Biochemist: What is the target?

Structural biologist: A bacterial protein containing a DUF4440 domain. The site combines strands rich in aromatic and aliphatic side chains with neighbouring helices and loops.

Biochemist: The target sequence is MKKLLMVLLMLFITSSALYSQDDSDLKTKFNAMNKEFAQLMMADDFHGMIKWYADDIISMPSYQPMLRGIDELKKADEMHKQSGVKTTAFTLETTDVIDAGSYAIEIGTYTITMQIPGMDMPWTDNGKYMNVWESQDDGSYKMKVDTWNTDNNPWADMNKEEDHEKPVEKLETEDKK

The starting design, a 76-residue minibinder, is MYYYFSDETIRMILKNFDVDEEDREVIMSLLRLSQFFSSSDDEDDKEIFRRLLKIVMEEYPDSKLIQSVAKFLLAM

This is the structural model for those sequences.
Amino acid sequence: MKKLLMVLLMLFITSSALYSQDDSDLKTKFNAMNKEFAQLMMADDFHGMIKWYADDIISMPSYQPMLRGIDELKKADEMHKQSGVKTTAFTLETTDVIDAGSYAIEIGTYTITMQIPGMDMPWTDNGKYMNVWESQDDGSYKMKVDTWNTDNNPWADMNKEEDHEKPVEKLETEDKK
Amino acid sequence: MYYYFSDETIRMILKNFDVDEEDREVIMSLLRLSQFFSSSDDEDDKEIFRRLLKIVMEEYPDSKLIQSVAKFLLAM
Repeated sequence: MKKLLMVLLMLFITSSALYSQDDSDLKTKFNAMNKEFAQLMMADDFHGMIKWYADDIISMPSYQPMLRGIDELKKADEMHKQSGVKTTAFTLETTDVIDAGSYAIEIGTYTITMQIPGMDMPWTDNGKYMNVWESQDDGSYKMKVDTWNTDNNPWADMNKEEDHEKPVEKLETEDKK
Repeated sequence: MYYYFSDETIRMILKNFDVDEEDREVIMSLLRLSQFFSSSDDEDDKEIFRRLLKIVMEEYPDSKLIQSVAKFLLAM
């Protein structure tokens, strides 16, 4: 009875350590991949970006039909390039990872800045996303599903908060000694 | 996550920027028409829309937002 309990304790300790390390490692991995992906996006390098995608990617943007497969993503990229709009800043931050074996679910936040040709002011947005990554035989990951949406009710409330800066400043700078 | 210039981006820009009223109406009309023509299998319909986009670009040469939106839709 004592020997069985010791074996069960060893198995439990080993299992717990493996789960904790794996989750931390995946978060670090996805953050590094996101940094690279953001650089490719700012460089308008569609070919570099699609190498991260499964051939049967499902992309679910807001206020648009679902995009299925690389050819539909290529069409969206062609329309974006034709507009002349440039992504001038893009940051992705992984906040949570759920390791599901053959799949990993990544949740995070984004900030993006876009410049419309000839306009004085850039457009900036921030929000959250979820990516479903499929594990490959070589230990890499390809994106199987993505979706994202903005955190903001477009702009009016942010402009009102900026006009009423003292309430916001008090909340964020409460300890100024 | 692949964030494009899109219908959503255009709508958010119209809400956040002080866009001329006429330009706003033109852009919203183009977005509504693009939804109709994107669902059509008729090549004549698609060609009519492309001709409309080119006419809009000629009528609004100084509107940077209309130019970007029309060019975006021309690639549809």

Structural biologist: All the structures and binding changes here come from computation, not measurement. Each candidate edits the binder and is compared with the baseline, the best design so far.

Biochemist: What's the verdict on Y2F, D7G and F17I?

Structural biologist: Unfavourable, with far weaker predicted binding and no reliable placement. Y2, in the binder's N-terminal loop, lies against target M41, F46 and M49 and hydrogen-bonds to D77. Phenylalanine lacks the hydroxyl for that bond. But glycine could also loosen helix 1, and isoleucine reshapes a loop contact with target M119, M121 and W123, so the blame is unclear.

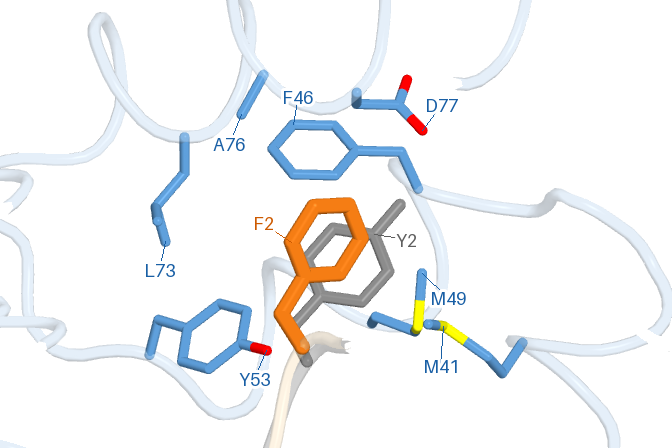
Y2F near target M41, F46, M49 and D77, with the old side chain gray, the new one orange and target residues blue. Dashes in these pictures mark polar contacts in a single prediction; a bond that most other predictions lack is treated as absent in the text.

Biochemist: Do S6T, D7T and M76K undermine what the baseline does well?

Structural biologist: Yes, predicted binding falls sharply. Binder S6, just before helix 1, hydrogen-bonds to target Q64, whereas threonine only grazes it. T7 adds little, and nearby E8 loses target S62. The C-terminal lysine keeps methionine's contacts with target K75 and M79, so the trouble may lie around the start of helix 1.

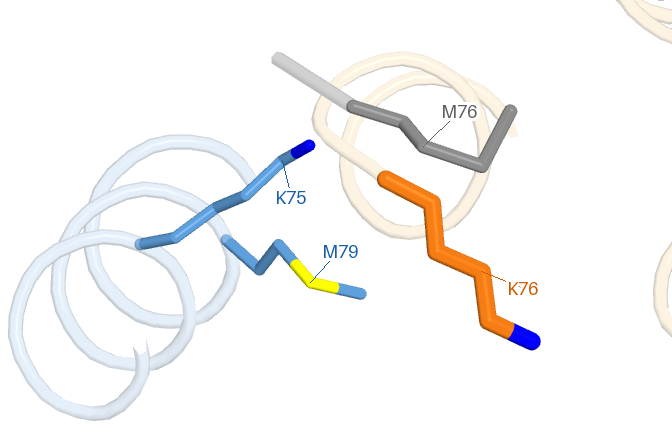
M76K beside target K75 and M79.

Biochemist: Is the variant with K15L, K64L and L65E an improvement?

Structural biologist: No, it's a large predicted step backward, with no dependable pose. Binder K15 in helix 1 meets target P154, while K64 and L65 in helix 4 meet target G118 and M119. Putting a carboxylate beside methionine could be costly, as could removing both lysines.

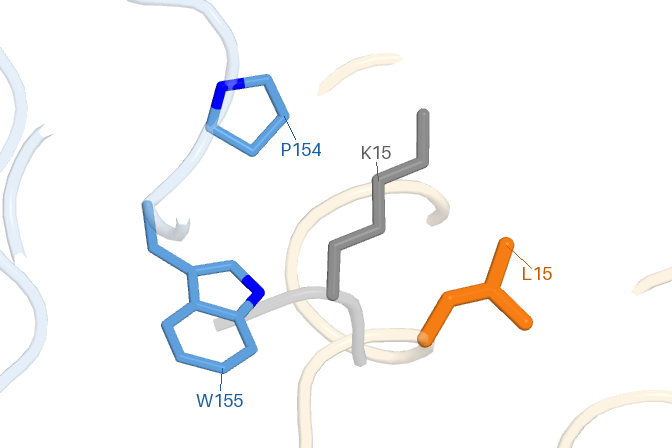
K15L laid onto the earlier design's pose, near target P154 and W155.

Biochemist: Would Y2F, D7E and N16A be preferred over the baseline?

Structural biologist: No, the baseline is predicted to bind far better, and the candidate's placement is uncertain. Alanine shortens a helix 1 side chain that touches target W123, and the hydroxyl facing target D77 is gone again. That casts suspicion on Y2F, though both candidates carrying it also change binder D7, which has no steady contact.

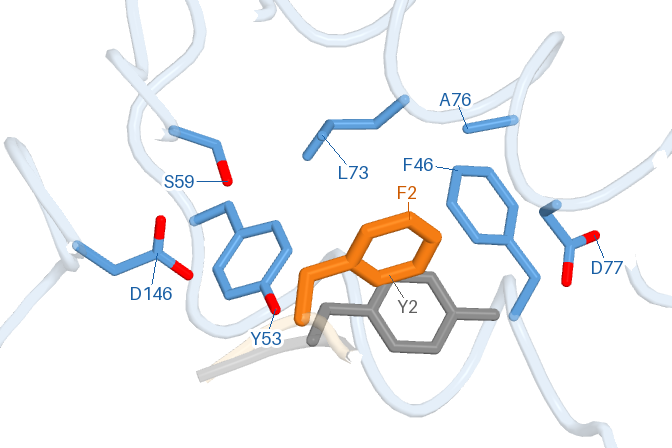
Y2F near target F46, Y53 and D77.

Biochemist: Is binding worse or better with K15L, N16W and K71T?

Structural biologist: Much worse in the prediction, with no trustworthy pose. Tryptophan may crowd target W123, and threonine shortens the helix 4 side chain that reaches target Q82. K15L recurs, hinting that leucine is a poor neighbour for target P154, but it isn't isolated.

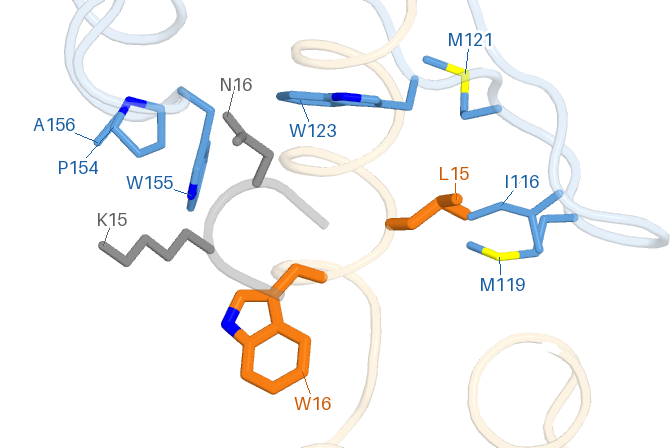
K15L and N16W laid onto the earlier design's pose, near target W123 and P154.

Biochemist: What's the binding outcome of Y3I?

Structural biologist: No meaningful predicted shift, so the baseline stays. In the N-terminal loop, isoleucine keeps tyrosine's contacts with target Y110, I112 and W148. It gives up M114 and a hydrogen bond to D125, but reaches F90. Hydrophobic fit seems to compensate for the lost bond.

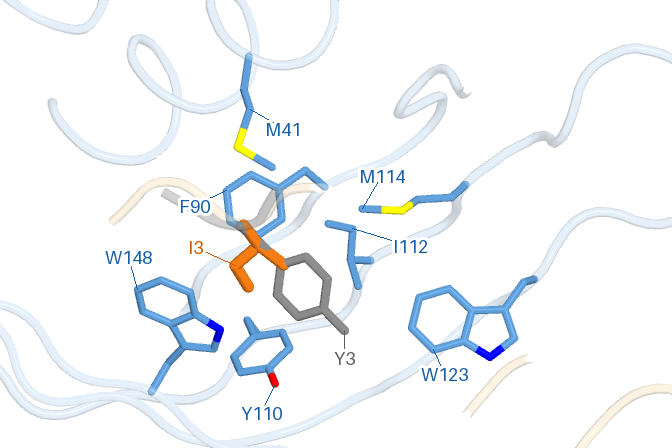
Y3I among target F90, Y110, I112 and W148.

Biochemist: What's the verdict on F17M?

Structural biologist: Favourable: predicted binding improves, and this becomes the baseline. In the loop after helix 1, methionine touches the same target residues as phenylalanine: M119, M121 and W123. Its flexibility may let the neighbours settle, since binder I13, K15 and K64 now reach target M119, D157 and P117, respectively.

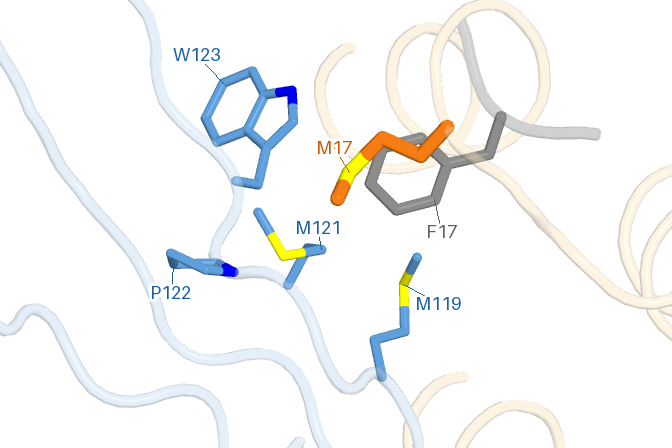
F17M against target M119, M121 and W123.

Biochemist: Do Y3I, S68A and F72Y undermine the new baseline?

Structural biologist: No, they're predicted to build on it, and all three carry forward. Binder I3 again reaches target F90 and forgoes the bond to D125. In helix 4, A68 loses serine's hydrogen bond to the backbone of target S83, while Y72 keeps phenylalanine's contacts with target M79 and S83. Y3I alone was neutral earlier, which suggests helix 4 contributes, but the contacts don't explain the gain.

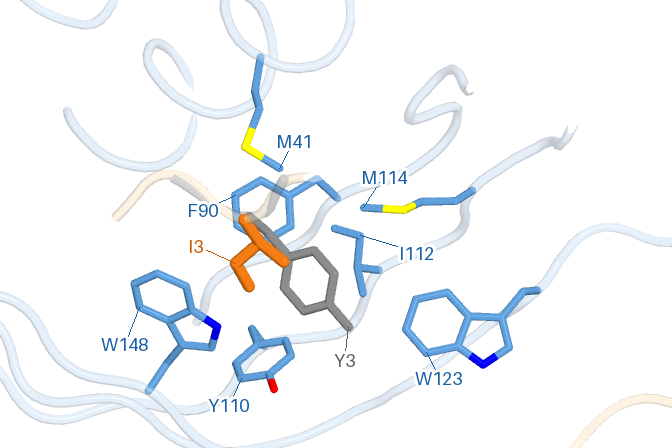
Y3I beside target F90, Y110, I112 and W148.

Biochemist: Is the variant with T9V, I13V and K15R an improvement?

Structural biologist: Yes, a predicted improvement, and the new baseline. All three sit in helix 1. Valine replaces threonine's hydroxyl with a methyl beside target W123, plausibly suiting that ring. The smaller V13 keeps target I116 and W123. Arginine keeps target P154 and D157 and adds A156, with a charge that should suit the aspartate. No single edit can take the credit.

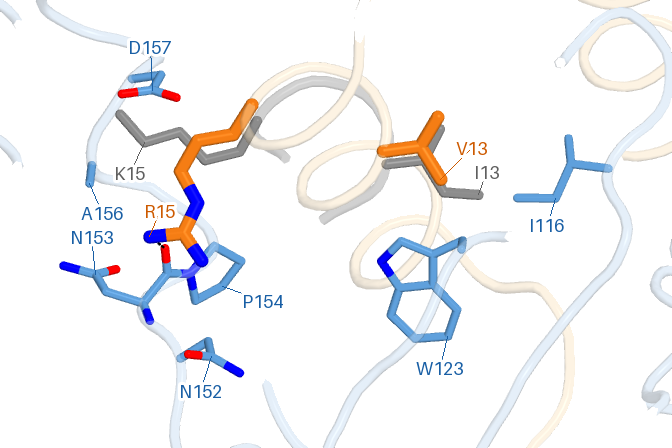
K15R and I13V near target I116, W123, P154, A156 and D157.

Biochemist: Would Y4N, V19F and R24A be preferred?

Structural biologist: No, the baseline is expected to bind much better. Binder Y4, in the N-terminal loop, touches target A76, H80 and W148 and hydrogen-bonds to Q64. Asparagine keeps H80 and bonds to A76's backbone, but loses Q64 and W148. The binder's loop residue 19 still meets target M119, and residue 24 in helix 2 has no steady contact either way. The missing ring is a plausible cause.

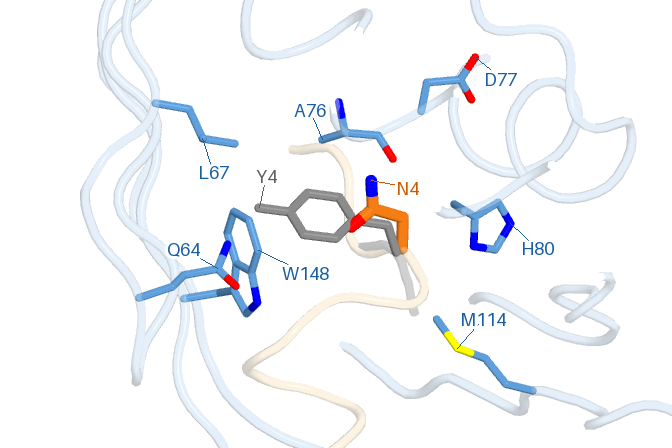
Y4N near target Q64, A76, H80 and W148.

Biochemist: Is binding worse or better with M1Y, K64S and A68F?

Structural biologist: Far worse, as modelled. Binder M1 nestles among target F90, L92, Y110, Y129 and W148. Tyrosine reaches N34, F37 and M143 but leaves F90, Y110 and W148. In helix 4, S64 loses target P117, while F68 adds S83, V85 and I116. The new contacts may not repay the disturbed N-terminal fit.

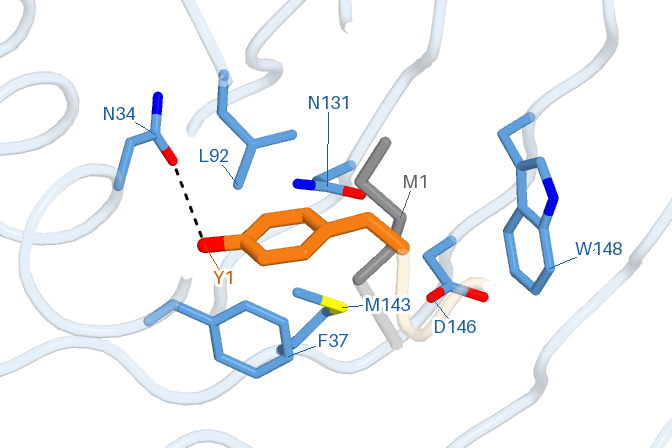
M1Y near target N34, F37, L92 and M143.

Biochemist: What's the binding outcome of M12Q?

Structural biologist: No meaningful predicted change, and it isn't kept. In helix 1, methionine touches target W123, T150 and P154. Glutamine retains only W123 but hydrogen-bonds to it, apparently an even trade.

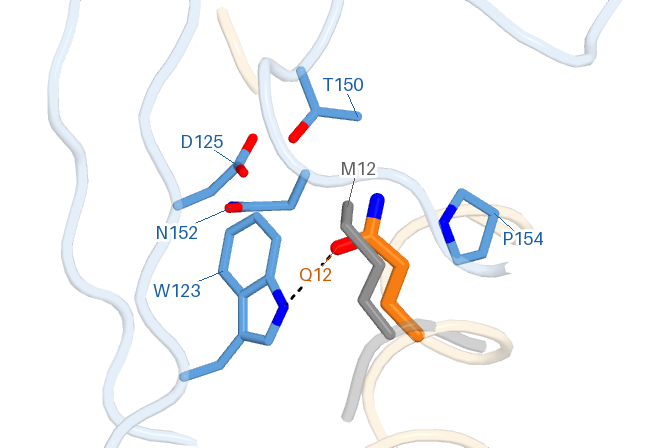
M12Q near target W123, T150 and P154.

Biochemist: What's the verdict on V19L?

Structural biologist: Unfavourable, with weaker predicted binding. Valine in this binder loop rests against target M119, yet the longer leucine hardly reaches it. Binder L65 also loses M119, and K64 and A68 lose target P117. Both L19 and the earlier F19 cost L65 and A68 those contacts, so extra bulk may unsettle helix 4.

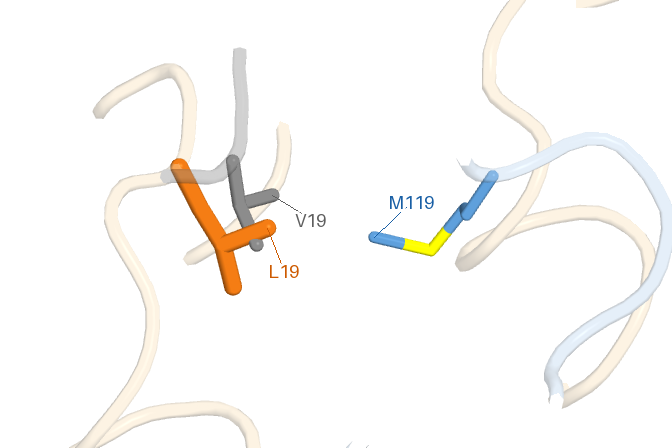
V19L beside target M119.

Biochemist: Does E8D undermine the baseline?

Structural biologist: No, it's predicted to keep pace, so the baseline stands. Either acid in helix 1 touches target Y63, suggesting that the extra length matters little.

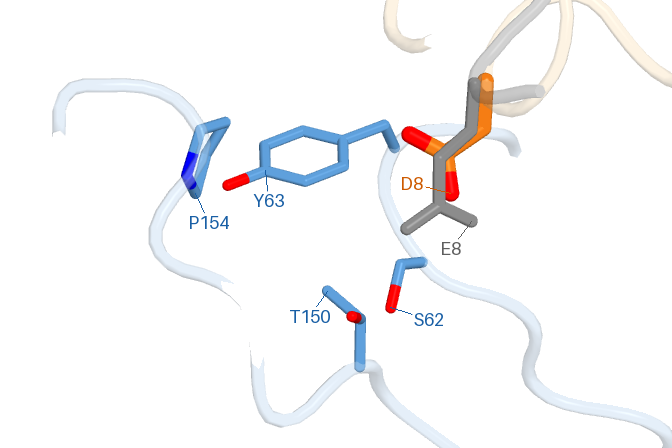
E8D near target S62 and Y63.

Biochemist: Is the variant with F5Y, S6Y and A68E an improvement?

Structural biologist: No, it's a large predicted step backward, and the pose shifts. Binder F5, in the N-terminal loop, contacts target H80, S83, V85 and I116, with a backbone hydrogen bond to H80. Y5 instead meets target Q64, while Y6 moves from that area to S83. E68 in helix 4 still touches target P117. Binder M1 leaves target L92, Y110 and Y129, so the larger loop residues may be dislodging the N-terminus.

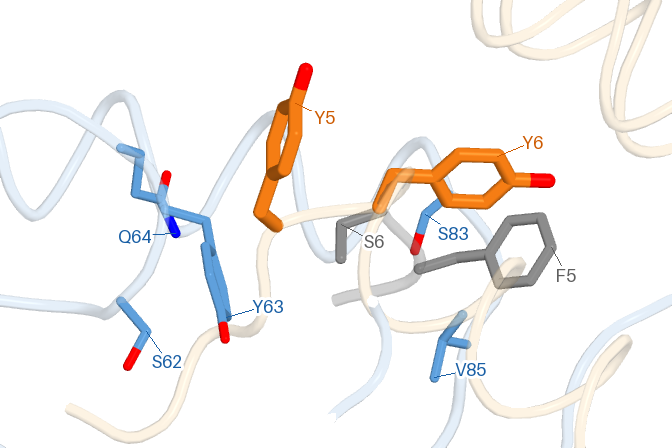
F5Y and S6Y near target Q64, S83 and V85, with the old binder laid onto the new pose.

Biochemist: Which design is best overall?

Structural biologist: The one carrying Y3I, T9V, I13V, K15R, F17M, S68A and F72Y. It is predicted to bind far better than the start, with a confidently modelled interface.

Its sequence is MYIYFSDEVIRMVLRNMDVDEEDREVIMSLLRLSQFFSSSDDEDDKEIFRRLLKIVMEEYPDSKLIQAVAKYLLAM

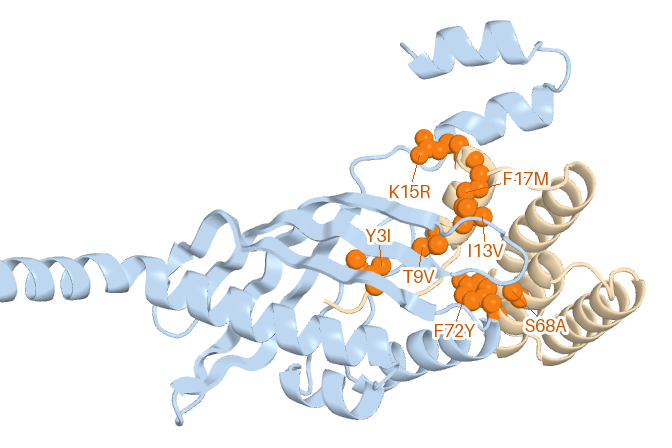
The final complex, with the target pale blue, the binder pale orange and side chains that differ from the start as orange spheres.

Biochemist: So what does this target want from a binder?

Structural biologist: The predictions favour a largely hydrophobic N-terminal anchor: methionine at binder position 1 among the target's aromatic strands, tyrosine at 2 bonding to target D77, isoleucine or tyrosine at 3, tyrosine at 4 and phenylalanine at 5.

Around target I116, M119 and W123, they favour modest nonpolar side chains: valines at binder positions 9, 13 and 19, and methionine at 17. Arginine at 15 suits the region near target D157, and the best design has A68 and Y72 facing target P117 and M79. Binder position 8 tolerates either acid, and 12 accepts glutamine.

They disfavour leucine at 19 and, less certainly because those edits came in groups, leucine at 15, removing Y2's hydroxyl, shrinking Y4, or enlarging positions 1, 5 and 6.